# A minibinder on the helical face of a Phocaeicola HU domain protein

The binder covers a largely helical stretch of an HU domain-containing protein from Phocaeicola. Alanines, a glycine, a valine and an isoleucine give this surface a nonpolar middle, with charged and polar side chains along its edges. An 82-residue minibinder lays its first helix along this stretch, with its second helix alongside.

Target sequence: MKGVKMSINVTLVPYADAINKIGSKKKGFFPRSCARRSLSVMDLLSEMEEGNIARAIADKAVVEGFMHKLFETLKKGDLVKVDGYGYFKPILTTKEGTDKTRLKDEDIVFAKIDFVLTVAGKEKLKDTQFVIKSKNL

Starting binder sequence: MKSRESSDYFFKIYIALARMIAALLEKAEREGDEEKRKEYEKALKSLSREVSKYDSFTEEELARFREKFERILRELEEERRR

Backbone model:
Amino acid sequence: MKGVKMSINVTLVPYADAINKIGSKKKGFFPRSCARRSLSVMDLLSEMEEGNIARAIADKAVVEGFMHKLFETLKKGDLVKVDGYGYFKPILTTKEGTDKTRLKDEDIVFAKIDFVLTVAGKEKLKDTQFVIKSKNL
Amino acid sequence: MKSRESSDYFFKIYIALARMIAALLEKAEREGDEEKRKEYEKALKSLSREVSKYDSFTEEELARFREKFERILRELEEERRR
């Protein structure tokens, strides 16, 4: 028996060229997730602790300490692996207007942190169901 | 501009204090002491709210909060042993 629907609501988004320009080489739609709600870390921890607020707040302190240590560790050039899921990886880019043929240390900036799934991490997500939401247009 | 060592230690103390207060809150629940349960719950929420401002802490503020949390932790540890 399917209990709660374990699905991502999907909005179909037309390529900008399909809407705004005749003769575009790209036609059709791409899927975009439509969040059902936005949860905080505290919301997750409260669910984990089955409403025990004190335990959830104590857990939150550990998550906050972990995130601090994670960021400091990534700034040192280390990777952080989460066994069974993936690893955190810094992604770098260059400042605007940088001469990319002669890059210097000061031209490089931290762009974002990626979480790269391992095979095991991908397997945990394979059974995700998707429900396309209709649009009247 | 917070140093790595002082920040690491701060979070160590914060985590220890949050865990101690949560343990005392659970004890108050088991003993039916609703006044203490409410006090500890309020203290945990206040602690979490204070630390949520961590990014804006100066090095001096970080040290002051760490010393405050250390003192409270020691006091609570002594209380629990009695």

All structures and outcomes here are computed predictions, and none has been checked by experiment. Each candidate is a single substitution in the binder, made in the best design so far and carried forward only if it improves on that design.

## The surface around target A54, R55 and I57

When L44→R is introduced into helix 2 of the starting design, predicted binding is greatly weakened. The leucine rests against target A54 and I57, and with arginine the model cannot place the binder with confidence. A charge is probably costly on such a nonpolar patch.

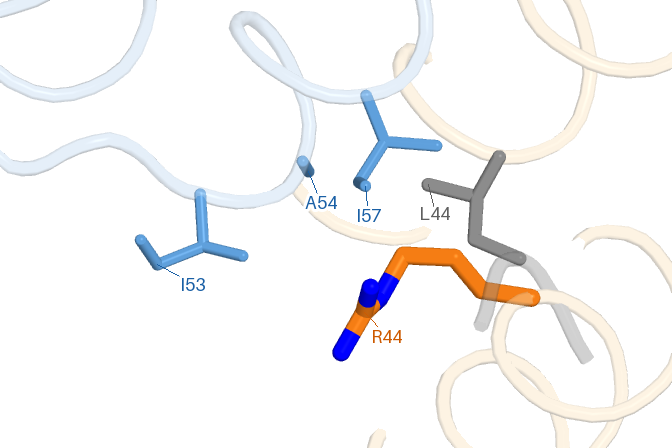
L44→R, with the old side chain in gray, the new one in orange, and target I53, A54 and I57 in blue. The close-ups each come from a single predicted structure, whose polar contacts are dashed; the discussion ignores those that don't recur across predictions.

Per the model, L44→Q probably lowers affinity. Glutamine still reaches target I57 but loses A54, and a new hydrogen bond from binder E26 to target N52 does not make up the difference. Both replacements suggest that position 44 needs a nonpolar side chain, so the leucine stays.

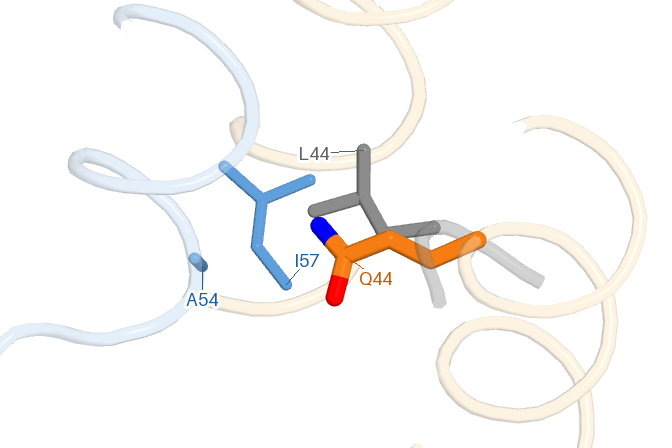
L44→Q beside target A54 and I57.

Where A23→D is made in helix 1, predicted affinity climbs. The alanine has no lasting contact, whereas aspartate forms a salt bridge with target R55, which already pairs with binder E26. Elsewhere, binder A18 settles against target A58, binder E26 hydrogen bonds to target N52, and binder Y54 meets target H68. The added charge pair is the likeliest cause of the gain, and D23 is carried forward.

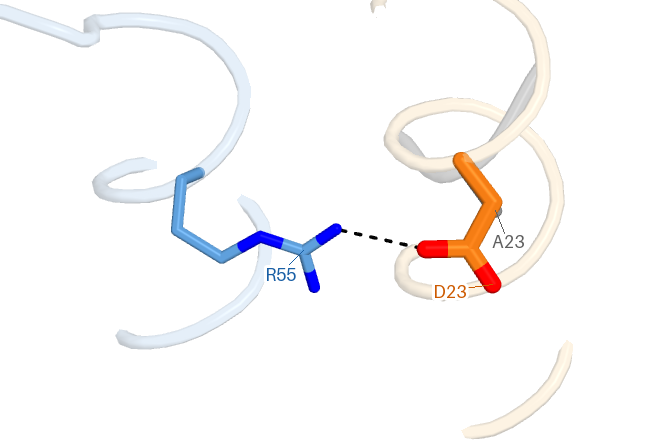
A23→D beside target R55.

## The central face and its polar edges

The S48→H variant is predicted to be a much weaker binder than the best design so far. This helix 2 serine hydrogen bonds to target K60; histidine gives up that bond and lies against target I57 and K60. Target H68 also loses binder Y54 and gains a hydrogen bond from binder D8. Extra bulk seems a poor exchange for a well-placed hydroxyl.

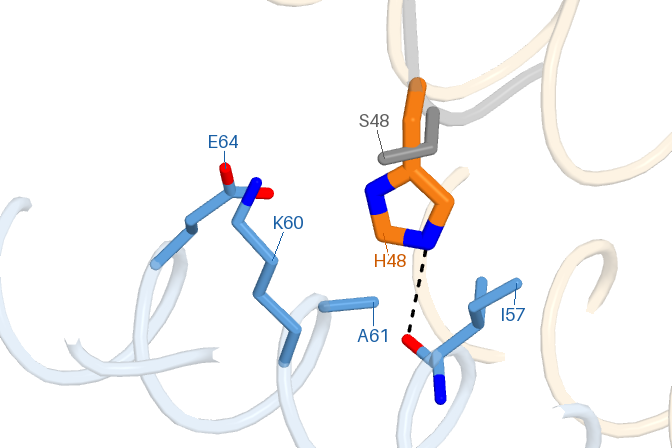
S48→H among target I57, K60, A61 and E64.

Judged against the best design so far, the Y14→H variant has a looser predicted hold. Either ring on helix 1 touches target A61, but the shorter histidine lacks the tyrosine's hydrogen bond to target E64, which may explain the decline. Binder Y54 also leaves target H68.

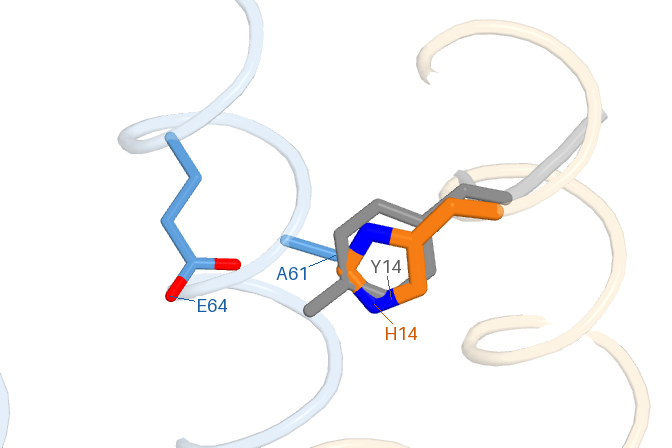
Y14→H beside target A61 and E64.

When I15→M is introduced into helix 1, modelled binding weakens. Isoleucine sits against target A61 and V62, while methionine only grazes these and G65. Binder R4, D8 and Y14 gain contacts with target E72, H68 and E64 respectively, but binder E26 and Y54 lose theirs with target N52 and H68. The flexible, unbranched chain probably fits this spot less snugly.

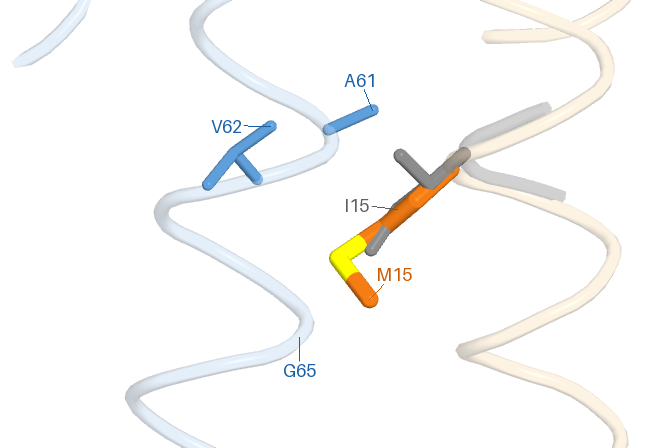
I15→M near target A61, V62 and G65.

Per the model, F11→I probably lowers affinity sharply. This helix 1 phenylalanine spreads across target E64, G65 and H68, and isoleucine keeps only H68. Glycine leaves an open patch on a helix, which a flat ring can plausibly cover better than a short, branched chain.

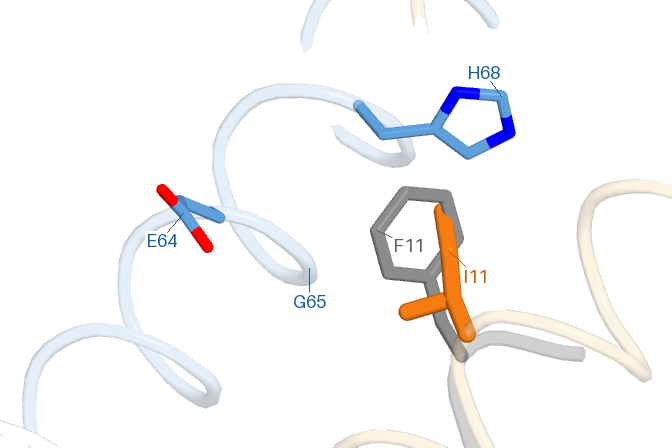
F11→I facing target E64, G65 and H68.

With I15→V, expected affinity slips. Valine, one carbon smaller, holds target V62 but loses A61. Binder A18, E26 and Y54 also lose target A58, N52 and H68 respectively, although binder R4 gains target E72 and binder D8 bonds to target H68. Branching alone seems insufficient without isoleucine's reach.

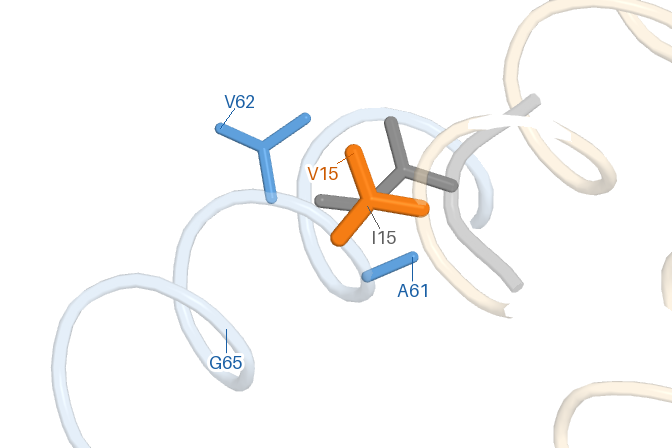
I15→V near target A61, V62 and G65.

The A22→P variant is a weaker binder in the model than the best design so far. Its contact moves from target A54 to R55, and neighbouring binder A18 and L25 come away from target A58 and A54. Farther off, binder D8 bonds to target H68 and binder R4 parts from target K76. Proline lacks the backbone NH that a helix uses for hydrogen bonding, so I suspect a local distortion of helix 1.

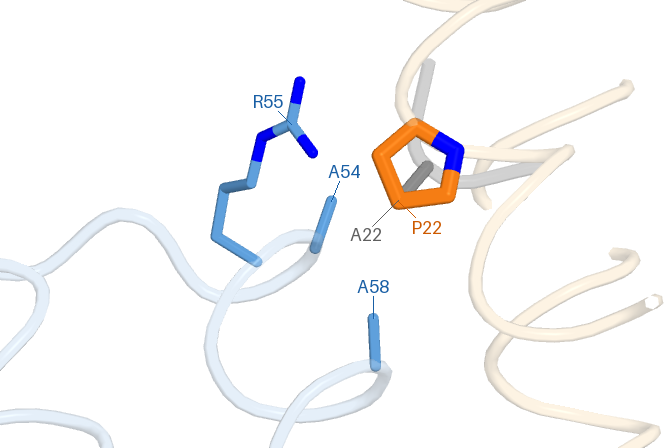
A22→P beside target A54, R55 and A58.

Compared with the best design so far, the F11→H variant's computed grip is looser. Histidine covers target G65 and H68 but misses E64. It costs less than isoleucine does, consistent with a preference for a flat ring over the glycine, ideally a larger, nonpolar one.

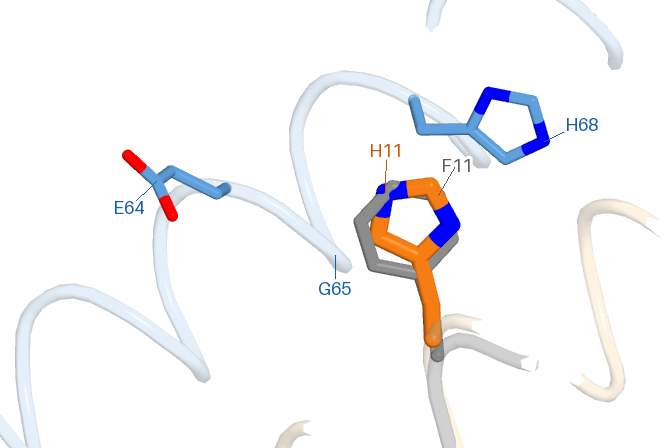
F11→H facing target E64, G65 and H68.

When Y14→F is introduced, predicted binding falls steeply. The substitution removes only the hydroxyl that bonds to target E64, yet no reliable arrangement of the complex emerges. There are no new contacts to interpret, but together with the histidine result, this points to that hydrogen bond as important.

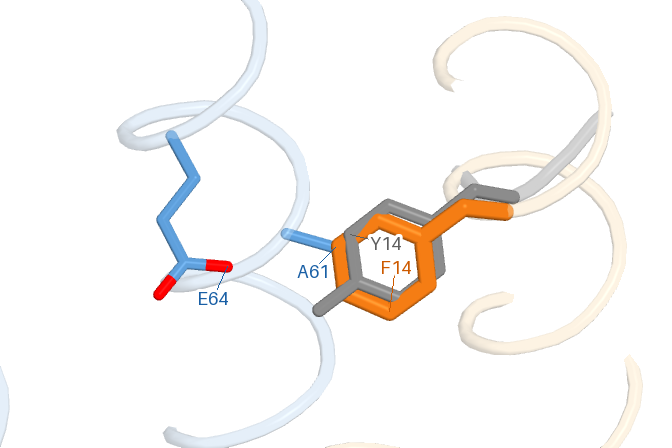
Y14→F beside target A61 and E64.

According to the model, E26→H probably lowers affinity by a large margin. On helix 1, the glutamate hydrogen bonds to target N52, in a loop, and forms a salt bridge with target R55. Histidine holds neither. The bridge from binder D23 to target R55 goes too, as does the contact of binder Y54 with target H68, so the glutamate may help seat this whole end of the helix.

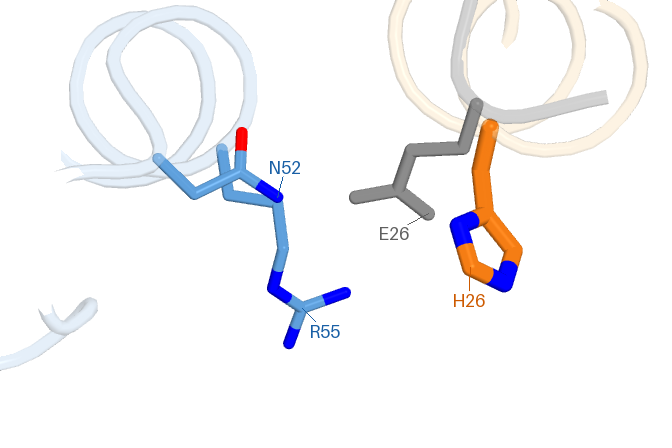
E26→H near target N52 and R55.

Where I15→F is made, predicted affinity plunges. The model no longer settles on a trustworthy binding position. The ring is probably too bulky for the space that isoleucine fills against target A61 and V62, and the best design so far still carries only A23→D.

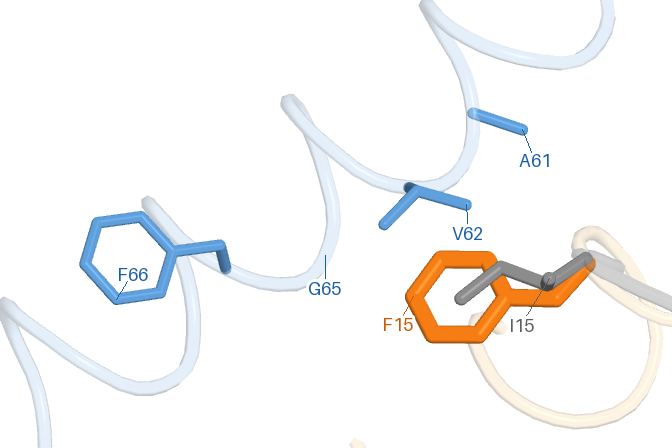
I15→F among target A61, V62, G65 and F66.

## The rim of the interface and beyond

The R19→Q variant is predicted to bind more strongly than the best design so far. This helix 1 arginine only brushes target A58 and V62, and glutamine touches those and R55 just as lightly, so the contacts do not explain the gain. Removing a positive charge near target R55 is one possible reason. Q19 is carried forward with D23.

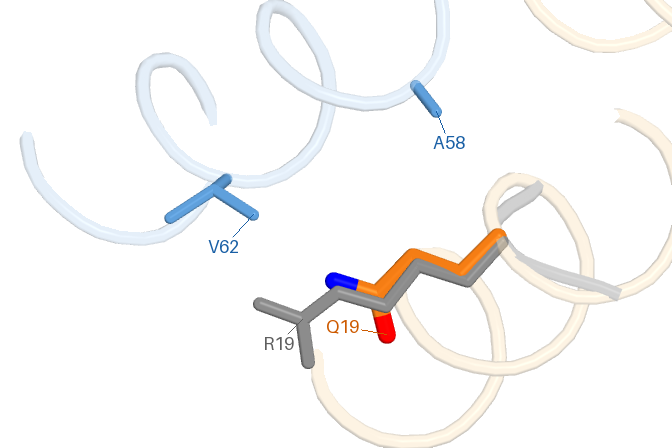
R19→Q near target A58 and V62.

Judged against that new design, the D8→R variant's modelled hold is looser. The aspartate, early in helix 1, forms a salt bridge with target K69, while arginine finds no stable partner. Putting a positive charge near that lysine is plausibly unfavourable, and D8 stays.

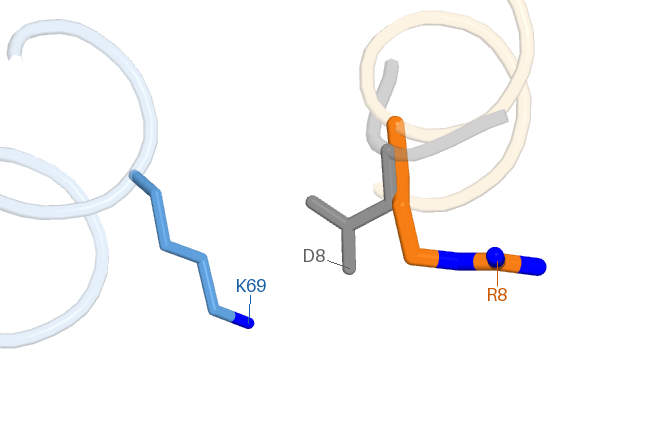
D8→R near target K69.

When L25→V is introduced into helix 1, predicted binding improves. Valine keeps the leucine's contact with target A54, and binder A22 now also rests against target R55. The shorter side chain may let the helix sit closer. V25 joins Q19 and D23 in the best design so far.

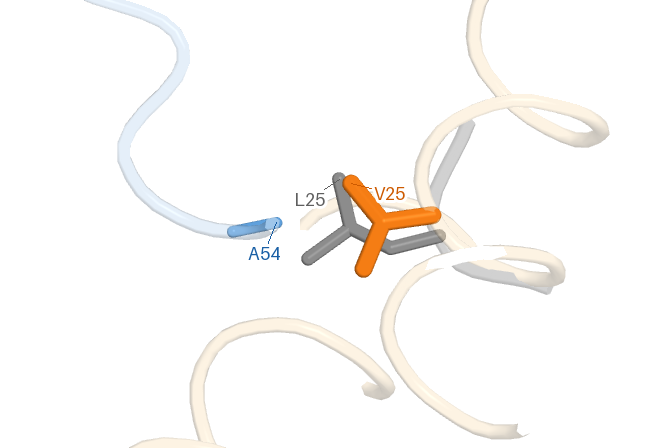
L25→V beside target A54.

Per the model, E59→D probably does not alter affinity. Neither acid makes a lasting target contact from this position in helix 3, and the charge is conserved. Binder R4 comes near the similarly charged target K69 at no evident cost. The substitution is not kept.

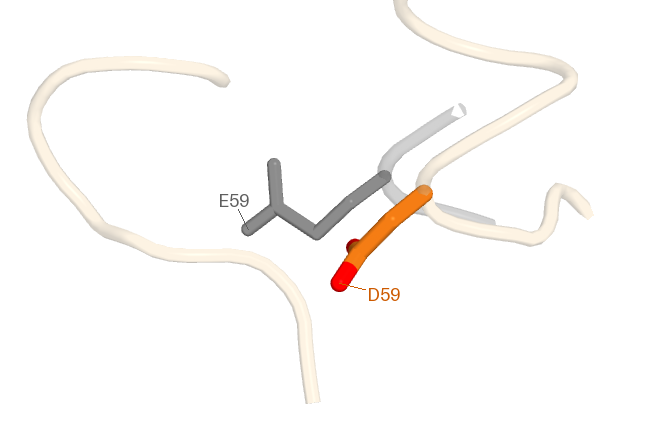
E59→D, with no target residue close enough to be drawn.

Where D8→N is made, expected affinity is preserved. The salt bridge to target K69 gives way to glancing contacts with target H68, K69 and E72. That bridge therefore looks dispensable, and the earlier penalty more likely reflects arginine's charge or size. With no gain, D8 remains.

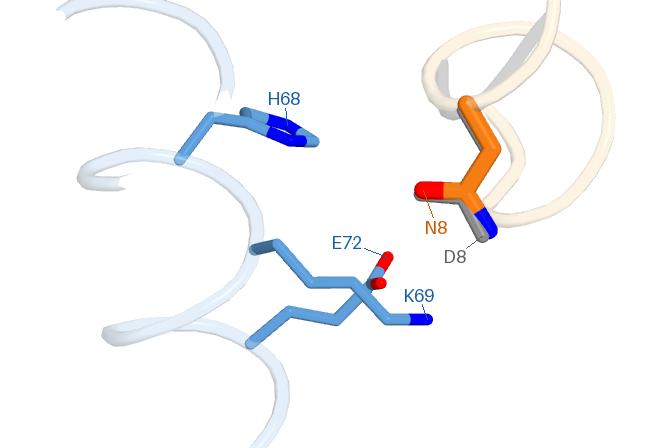
D8→N near target H68, K69 and E72.

The R4→K variant is essentially no different from the best design so far in predicted binding. Either residue, at the start of helix 1, puts a positive charge close to target K76, so any repulsion presumably persists. R4 is retained.

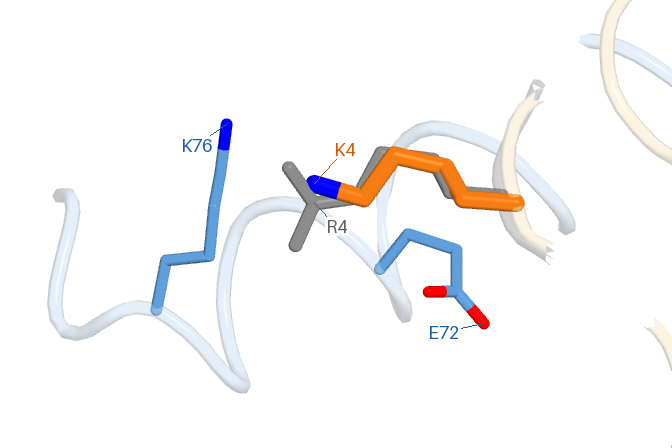
R4→K near target E72 and K76.

## The interface as a whole

The best design overall combines R19→Q, A23→D and L25→V. It is predicted to bind far better than the starting design, and its interface is modelled with confidence.

Final binder sequence: MKSRESSDYFFKIYIALAQMIADLVEKAEREGDEEKRKEYEKALKSLSREVSKYDSFTEEELARFREKFERILRELEEERRR

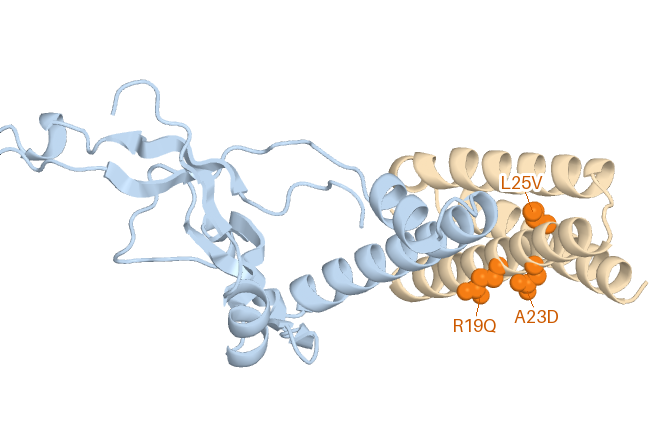
The final complex, with the target in pale blue, the binder in pale orange, and the side chains from R19→Q, A23→D and L25→V as orange spheres.

At the centre of this target's surface, the predictions favor closely fitted side chains. Binder F11 supplies a flat, nonpolar ring over target G65, binder I15 a medium-sized branched chain against target A61 and V62, and binder L44 a nonpolar cover for target A54 and I57. Beside these, they favor hydroxyls with suitable reach: binder Y14 for target E64, and the small binder S48 for target K60.

Around target R55, the preference is for acids at binder positions 23 and 26, neutral glutamine over arginine at 19, and compact valine over leucine at 25. Binder positions 4, 8 and 59 tolerate the conservative substitutions tried. In the binder, the predictions argue against arginine at 8, polar or charged residues at 44, proline at 22, reshaping the side chains at 11 and 15, and giving up the hydrogen bonds made by 14, 26 and 48.